Side-chain changes in a minibinder modelled against YhcF

A helical arginine stands out at the binding site of YhcF, a GntR-family DNA-binding transcriptional regulator from Actinomycetes. It offers a long, positively charged side chain beside a patch of small and nonpolar residues, and both the first and fourth helices of the 85-residue starting minibinder reach it. All structures here are computer models, and every effect on binding is predicted from them rather than measured.

Target sequence: MIVVDETSAVPPFEQIRSQIAAQIRAGELADGHRLPAIRQLAGDLRVAPGTVARAYAELEAAGLITTSRAAGSRVKGQSAEGTLPSQLDLAVQHLLDRAEGSGLSRADVVGLIQGAWAKREMEQGGMK

Starting binder sequence: SSAKEELKEVFEELKEEFENEFDEHSDFYVPELKGFFPEVLEEVLEELEELDEEDEYELDKLYIRLFKQAETKKQEIYAKLKKKQ

Predicted complex (target, then binder):
């Protein structure tokens, strides 16, 4: 389920992108899963097609989905997890090791990351 | 067709976003963008004629192409700006 909060400081396209990315990384969307067509999802979420298109384009650039003429936008399997740089993957593993050693739950870690990222967006005004 | 009009709307939103993002450099990069955006739109509309517009999944590629080409161009502009700085 994707939810767009129009009162959030996070742009709608980023809300869509991050929720789909999280579902893919959590394994909730299997390898080869076909995402809704851009126009269908835009209608369901009551956003412009360009908003969804931007989210899908960023997911493809991150290697989380592939888009083809006949197949639409499909989730790339977890076996293509080479989408994260090696050094970034190591940093994530270190974070998880520290969180586990401190007794933090998965939800605690996700919340920390989301909060930290939100603060960075306020400081930079969207230049990334 | 309605797909054609939607793609043009996405294109115009992207164009406006670029003009706003590079506002402080608009004297140098707005002319460079003039040829780029019409060319991208023309390529997308030509490909649209080859697709089955009733299959909404085929349209997804065209929507995504607009953003991918815009991102590529944005990175080229930033690279030029970094060399000047």
């Amino acid at each position: 389920m994707i939810v767009v909060d129009e009162t959030s400081a996070v742009p709608p396209f980023e809300q869509i992108r991050s929720q789909i990315a999280a579902q893919i990384r959590a394994g909730e969307l299997a390898d080869g899963h076909r995402l809704p067509a851009i126009r269908q999802l835009a209608g369901d979420l009551r956003v412009a097609p360009g908003t969804v298109a931007r989210a899908y384009a960023e997911l493809e650039a991150a290697g989380l989905i592939t888009t083809s003429r006949a197949a639409g936008s499909r989730v790339k399997g977890q076996s293509a997890e080479g989408t994260l740089p090696s050094q970034l993957d190591l940093a994530v593993q270190h974070l998880l090791d520290r969180a586990e050693g401190s007794g933090l739950s998965r939800a605690d870690v996700v919340g920390l990351i989301q909060g930290a990222w939100a603060k960075r967006e306020m400081e930079q005004g969207g230049m990334k | 067709s309605s797909a054609k009009e939607e793609l043009k709307e996405v294109f115009e939103e992207l164009k406006e976003e670029f003009e706003n993002e590079f506002d402080e450099h608009s004297d140098f990069y707005v002319p460079e963008l003039k040829g780029f955006f019409p060319e991208v739109l023309e390529e997308v509309l030509e490909e649209l004629e080859e697709l089955d517009e009733e299959d909404e999944y085929e349209l997804d590629k065209l929507y995504i192409r607009l953003f991918k080409q815009a991102e590529t161009k944005k990175q080229e502009i930033y690279a030029k700006l970094k060399k000047k700085q």

That arginine is the target's R39. The binder's fourth helix lies across the neighboring patch, formed by target I38, G50, A53, Y56 and A57, while its acidic side chains pair with target R39, R54 and R69. Each trial alters the best design so far, called the parent, and every change is to the binder.

Trial 1 combines S2Q, E56Y and D60V. In the parent, S2 hydrogen-bonds to target R39 from the N-terminal loop. On the fourth helix, E56 grazes target A37, R39 and Q40, and D60 rests against target A37 and I38, hydrogen-bonding to the backbone of I38. Predicted binding after these changes is much weaker, and the parent stays. The variant cannot be placed reliably on the target. Valine's inability to make the hydrogen bond is one possible cause, but the changes are not separated here.

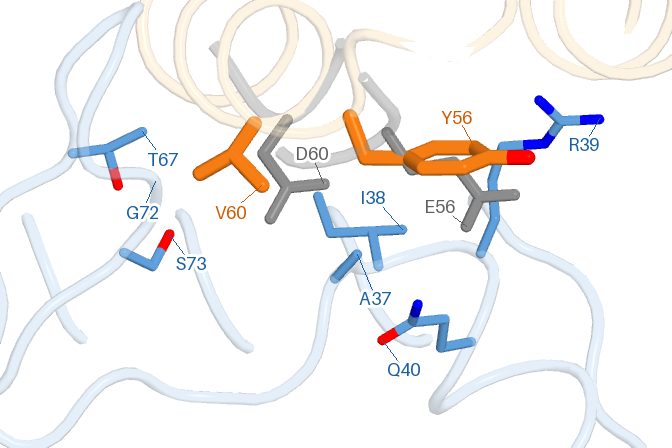
D60V and E56Y laid onto the parent's pose near target A37, I38, R39 and Q40, with old side chains gray, new ones orange and target residues blue. The close-ups each come from a single predicted structure, whose polar contacts are dashed; the text goes by what most predictions agree on, which may be fewer bonds.

Trial 2 makes D60E alone, lengthening the aspartate that bonds to the backbone of target I38. The predicted outcome is a large loss of binding, and the change is dropped. Again no dependable pose emerges. Since the charge is unchanged, the likely problem is reach: an extra methylene may leave the carboxylate no room to meet the backbone.

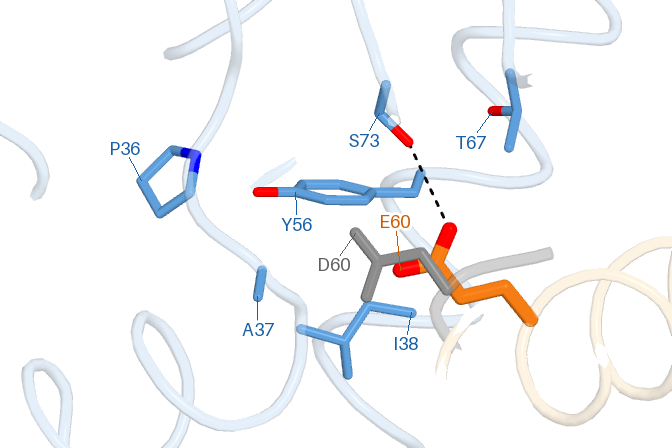
D60E near target P36, A37, I38 and S73.

Trial 3 combines F11M on the first helix with Q75K and K83A on the fourth. None of the old residues keeps a contact with the target. Looking at these changes, the computed verdict is favorable, and the variant becomes the parent. The new residues also stay clear of the target, but binder E6 now touches target P49, binder E56 forms a salt bridge with target R39, and binder V10 eases away from target G50. The effect is presumably indirect, perhaps a shift in how the helices sit, and no single change can be credited.

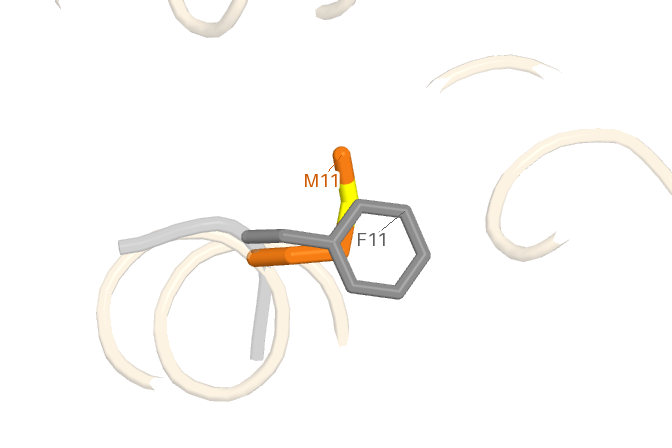
F11M, with no target residue close enough to be drawn.

Trial 4 makes V10H, L59F and Y63M. V10 brushes target G50, L59 brushes target R39, and Y63, on the fourth helix, lies against target I38 and R39. Binding is predicted to be weaker, so the parent is kept. H10 reaches G50 and F59 reaches R39, while M63 moves to target P49 and A53. The binder's E56 trades its salt bridge for contact with target A37, and its E50 and L51 release target R69. The new contacts apparently fail to repay these losses.

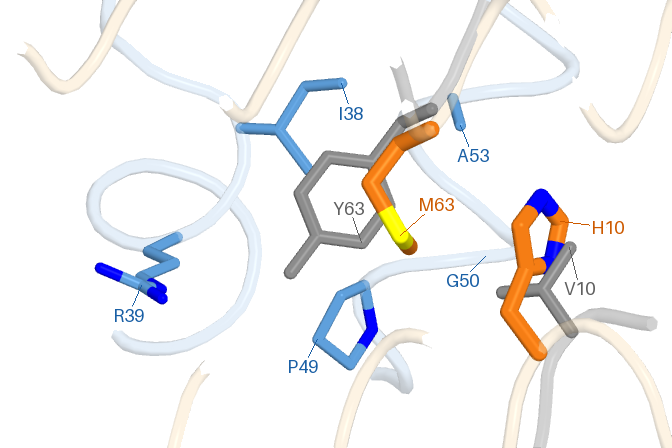
Y63M and V10H near target I38, R39, P49, G50 and A53.

Trial 5 makes V10I, at the first-helix position that only just reaches target G50. The modelled outcome is a gain in binding, and this variant is the new parent. Isoleucine settles against G50, and binder Y63 gains a hydrogen bond to target R39. Glycine has no side chain, so one more nonpolar carbon probably fills space that valine leaves open.

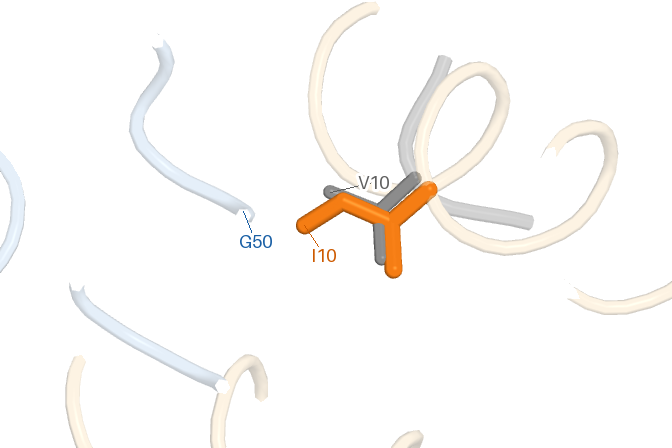
V10I beside target G50.

Trial 6 makes E54N in the loop before the fourth helix, where the glutamate has no lasting target contact. The predicted verdict on binding is neutral, and the parent stays. Asparagine makes no contact either. A hydrogen bond that the parent makes from binder D60 to target S73 disappears, apparently at little cost.

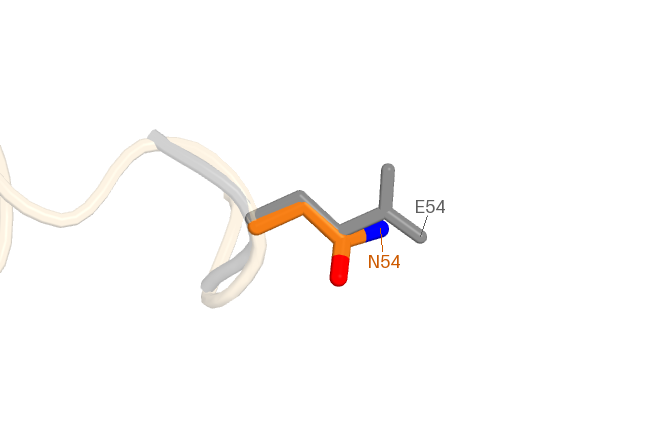
E54N, with no target residue near enough to be shown.

Trial 7 combines Y57P, L59Y and I64V, all on the fourth helix. Y57 covers target R34, A37 and G72, L59 skims target R39, and I64 nestles among target I38, Y56, A57 and T67. Computed binding after these changes is much weaker, and they are discarded. No reliable pose is found. Proline removes a broad aromatic surface and a backbone hydrogen-bond donor, which makes it a plausible but unproven cause.

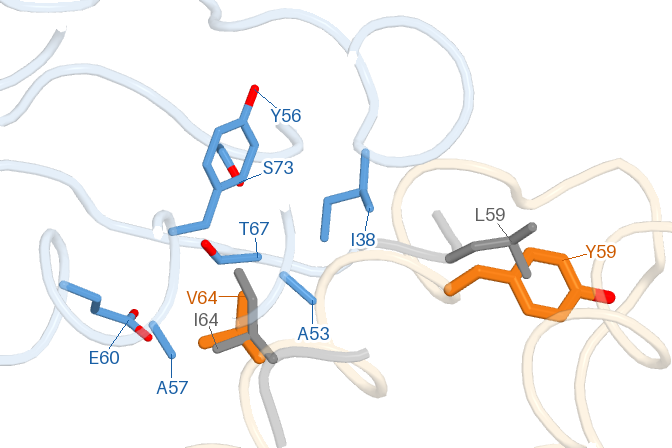
I64V and L59Y near target I38, A53, Y56, A57 and T67.

Trial 8 makes L14D, E56Q and K61L. L14, on the first helix, lightly touches target R54, and E56 pairs with target R39. K61, on the fourth helix, lies along target T67 and hydrogen-bonds to its backbone. The expected outcome is a large loss of binding, leaving the parent in place. D14 has no steady partner, Q56 touches target A37 in place of the salt bridge, and L61 meets target T67 and R69 without the hydrogen bond. Binder Y57 gains a hydrogen bond to target R34, but binder S1, D60 and Y63 each lose a contact. The lost polar pairings may contribute, as may putting a charge where leucine could be supporting the fold.

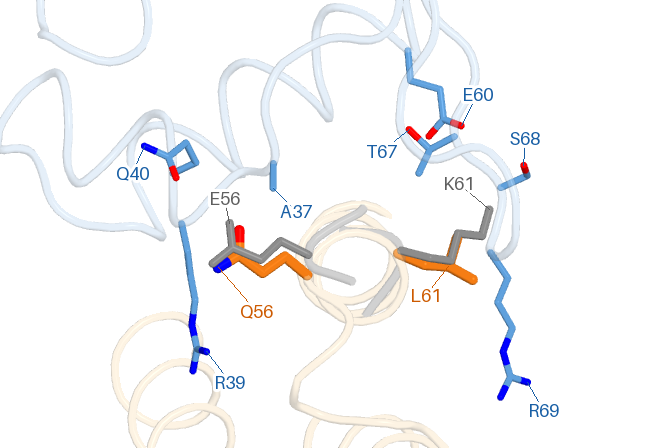
K61L and E56Q near target A37, R39, T67 and R69.

Trial 9 makes K68G, replacing a fourth-helix lysine that forms a salt bridge with target E60. For this change the computed verdict is unfavorable, and the parent is retained. Glycine contacts nothing on the target. Binder S2 gains a hydrogen bond to target R39, while those from binder S1 and Y63 to R39, and from binder D60 to target S73, vanish. Losing the charge pair probably matters, and glycine may also loosen the helix.

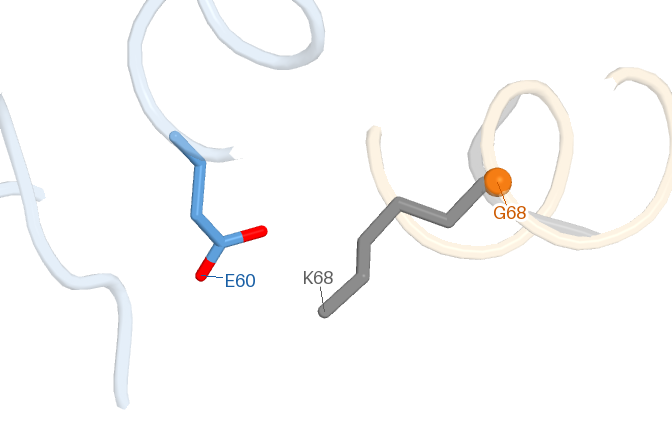
K68G opposite target E60.

Trial 10 makes E21L at a first-helix position with no steady target contact. Predicted binding after E21L is about the same, and the change is not kept. Leucine finds no partner either, so its nonpolar surface seems to go unused. The bond from binder D60 to target S73 again drops out.

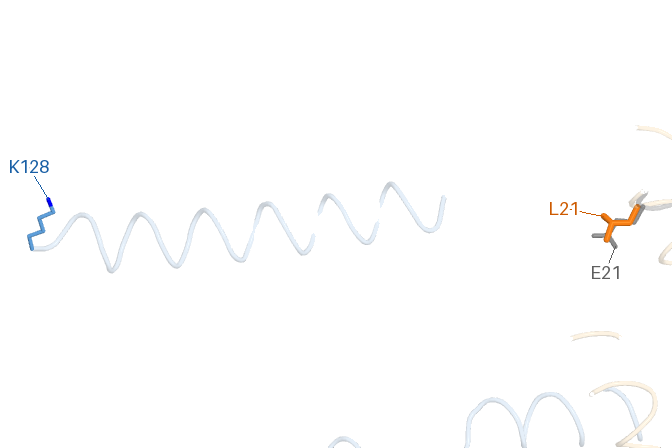
E21L, shown with target K128.

Trial 11 combines S2R, E17R and K68V. S2 lies at the fringe of target R39, E17 forms a salt bridge from the first helix to target R54, and K68 forms one to target E60. The predicted outcome is a loss of binding, so the parent stands. Binder R2 presses against R39, binder R17 sits close to R54, and V68 only grazes target E60. Binder S1 and Y63 also lose contacts with R39. Like-charge repulsion and the broken salt bridges are likely causes, in unknown proportions.

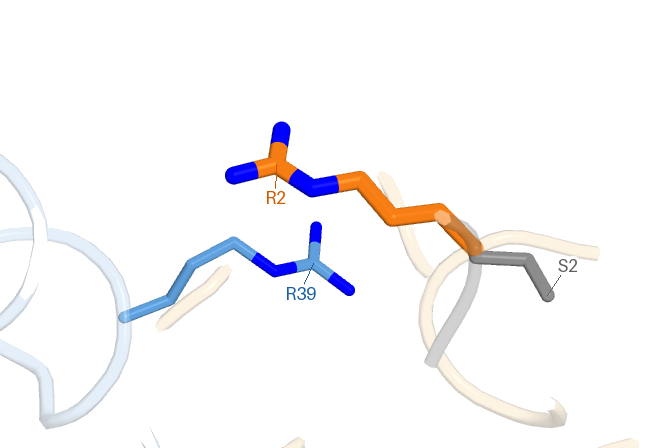
S2R beside target R39.

Trial 12 makes F67V on the fourth helix, where the phenylalanine spans target G50, A53, R54 and A57. Looking at F67V, the modelled verdict is unfavorable, and the variant is set aside. Valine keeps A53 and R54 but falls short of G50 and A57, and binder S1, D60 and Y63 each lose a contact. This stretch of target helix, rich in small residues, appears to need a broad side chain to cover it.

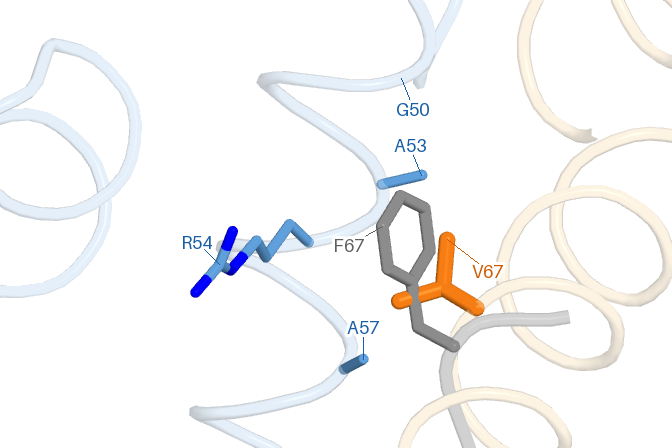
F67V against target G50, A53, R54 and A57.

Trial 13 makes E50D on the third helix, where E50 takes part in a backbone hydrogen bond with target R69. Binding after E50D is predicted to be much the same, and the parent stays. Aspartate only brushes R69, suggesting that the bond adds little.

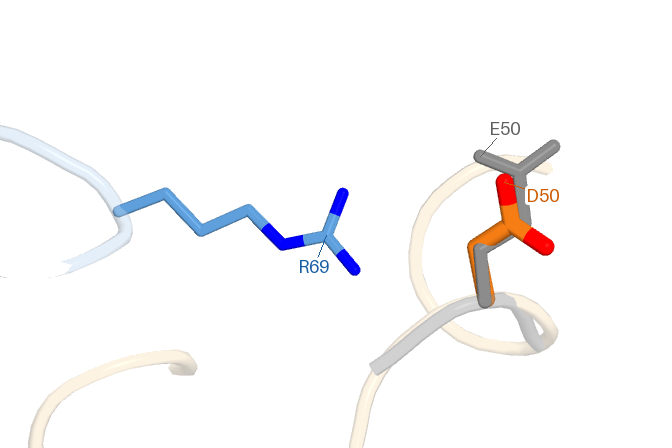
E50D near target R69.

Trial 14 makes S1E at the N-terminus, where S1 has a backbone hydrogen bond with target R39. The computed outcome is no real change in binding, and serine is retained. Glutamate keeps the bond, which presumably does not depend on the side chain, and adds no salt bridge.

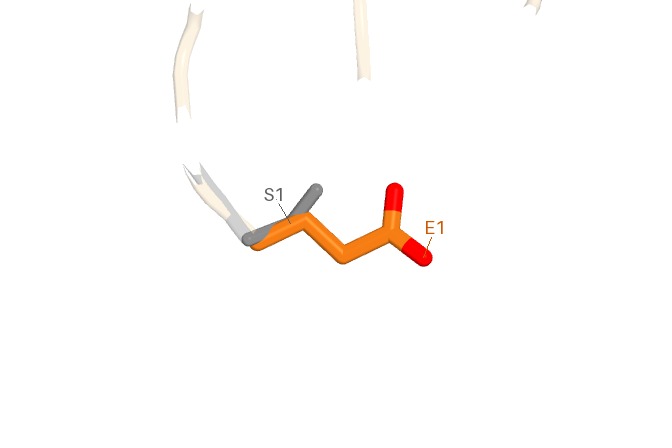
S1E, with no target residue close enough to appear.

Trial 15 makes I64V alone, trimming the side chain that sits among target I38, Y56, A57 and T67. The predicted verdict is neutral, so the parent is unchanged. Valine keeps only A57, while binder K61 gains contact with target S68. The contacts do not clearly explain this tolerance. It does suggest that the loss in trial 7 involves Y57P or L59Y.

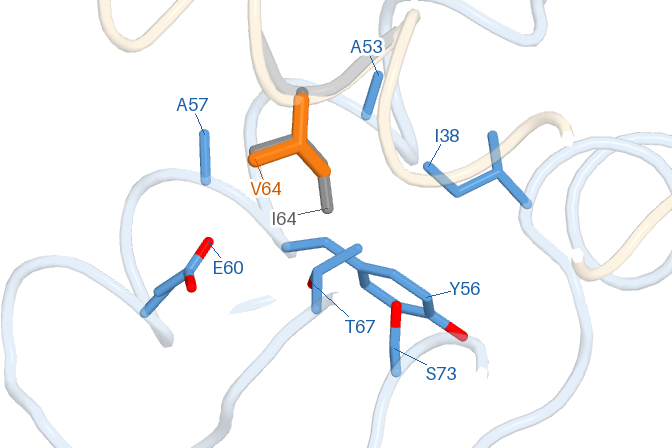
I64V near target I38, Y56, A57 and T67.

Trial 16 makes E50L, at the position with the backbone hydrogen bond to target R69. Modelled binding after E50L is essentially the same, and the change is not carried forward. Leucine makes only glancing contact with R69, and binder D60 loses its bond to target S73. With aspartate and leucine both tolerated, neither charge nor length seems important here.

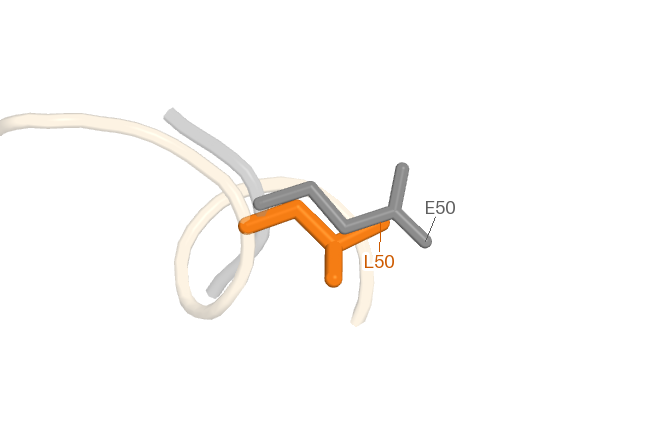
E50L, with no target residue within drawing range.

Trial 17 combines E58Q, D60L and I64W on the fourth helix. E58 forms a salt bridge with target R69, D60 hydrogen-bonds to target S73 and the backbone of target I38, and I64 sits among target I38, Y56, A57 and T67. The predicted outcome is a large loss of binding, and the parent stays. The variant has no trustworthy pose. Glutamine lacks the charge, leucine cannot make the hydrogen bonds, and tryptophan may be too bulky. Any could contribute, although every variant lacking D60 fares this badly.

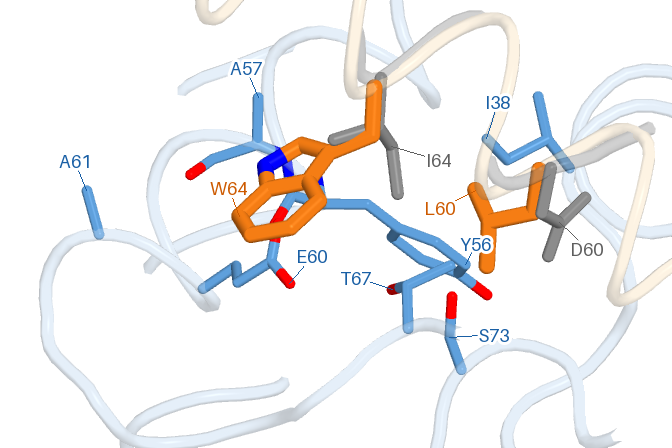
D60L and I64W laid onto the parent's pose near target I38, Y56, A57, T67 and S73.

The best design overall comes from trial 5 and carries V10I, F11M, Q75K and K83A. Its interface is modelled with confidence, and its predicted binding is far better than that of the starting design.

Final binder sequence: SSAKEELKEIMEELKEEFENEFDEHSDFYVPELKGFFPEVLEEVLEELEELDEEDEYELDKLYIRLFKQAETKKKEIYAKLKAKQ

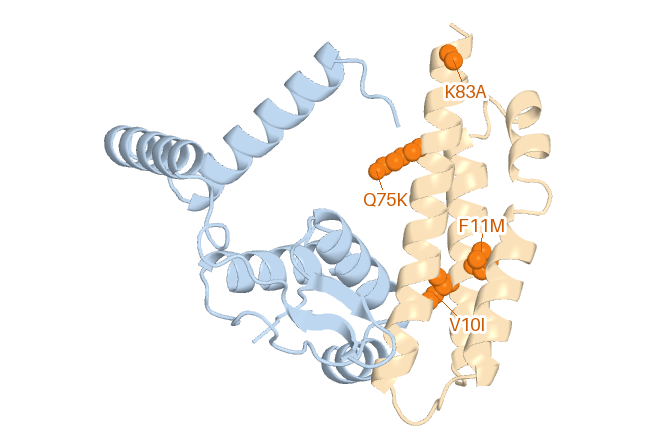
The whole final complex, with the target pale blue, the binder pale orange and the side chains that differ from the start as orange spheres.

For this target, the predictions favor a helix laid across the nonpolar patch, with an aspartate at binder position 60 meeting the backbone of target I38. Even glutamate is a poor substitute there. They favor a broad ring at position 67 over target G50 to A57, and isoleucine over valine at position 10 against G50. Position 64 accepts either isoleucine or valine. The binder's Y57 and Y63 cover the region from target R34 to R39, and its K61 bonds to the backbone of target T67. All appear worth keeping, though none is changed alone.

Around this core, the predictions favor complementary charges, most directly a lysine at binder position 68 facing target E60. The binder's glutamates at 6 and 56 pair with target R39, that at 17 with R54, and that at 58 with R69, although their individual worth is untested. Binder positions 1, 21, 50 and 54 tolerate the changes tried. The models argue against replacing D60, shrinking F67 or stripping away K68 and, less certainly, against proline at position 57 or positive charges facing the target's arginines.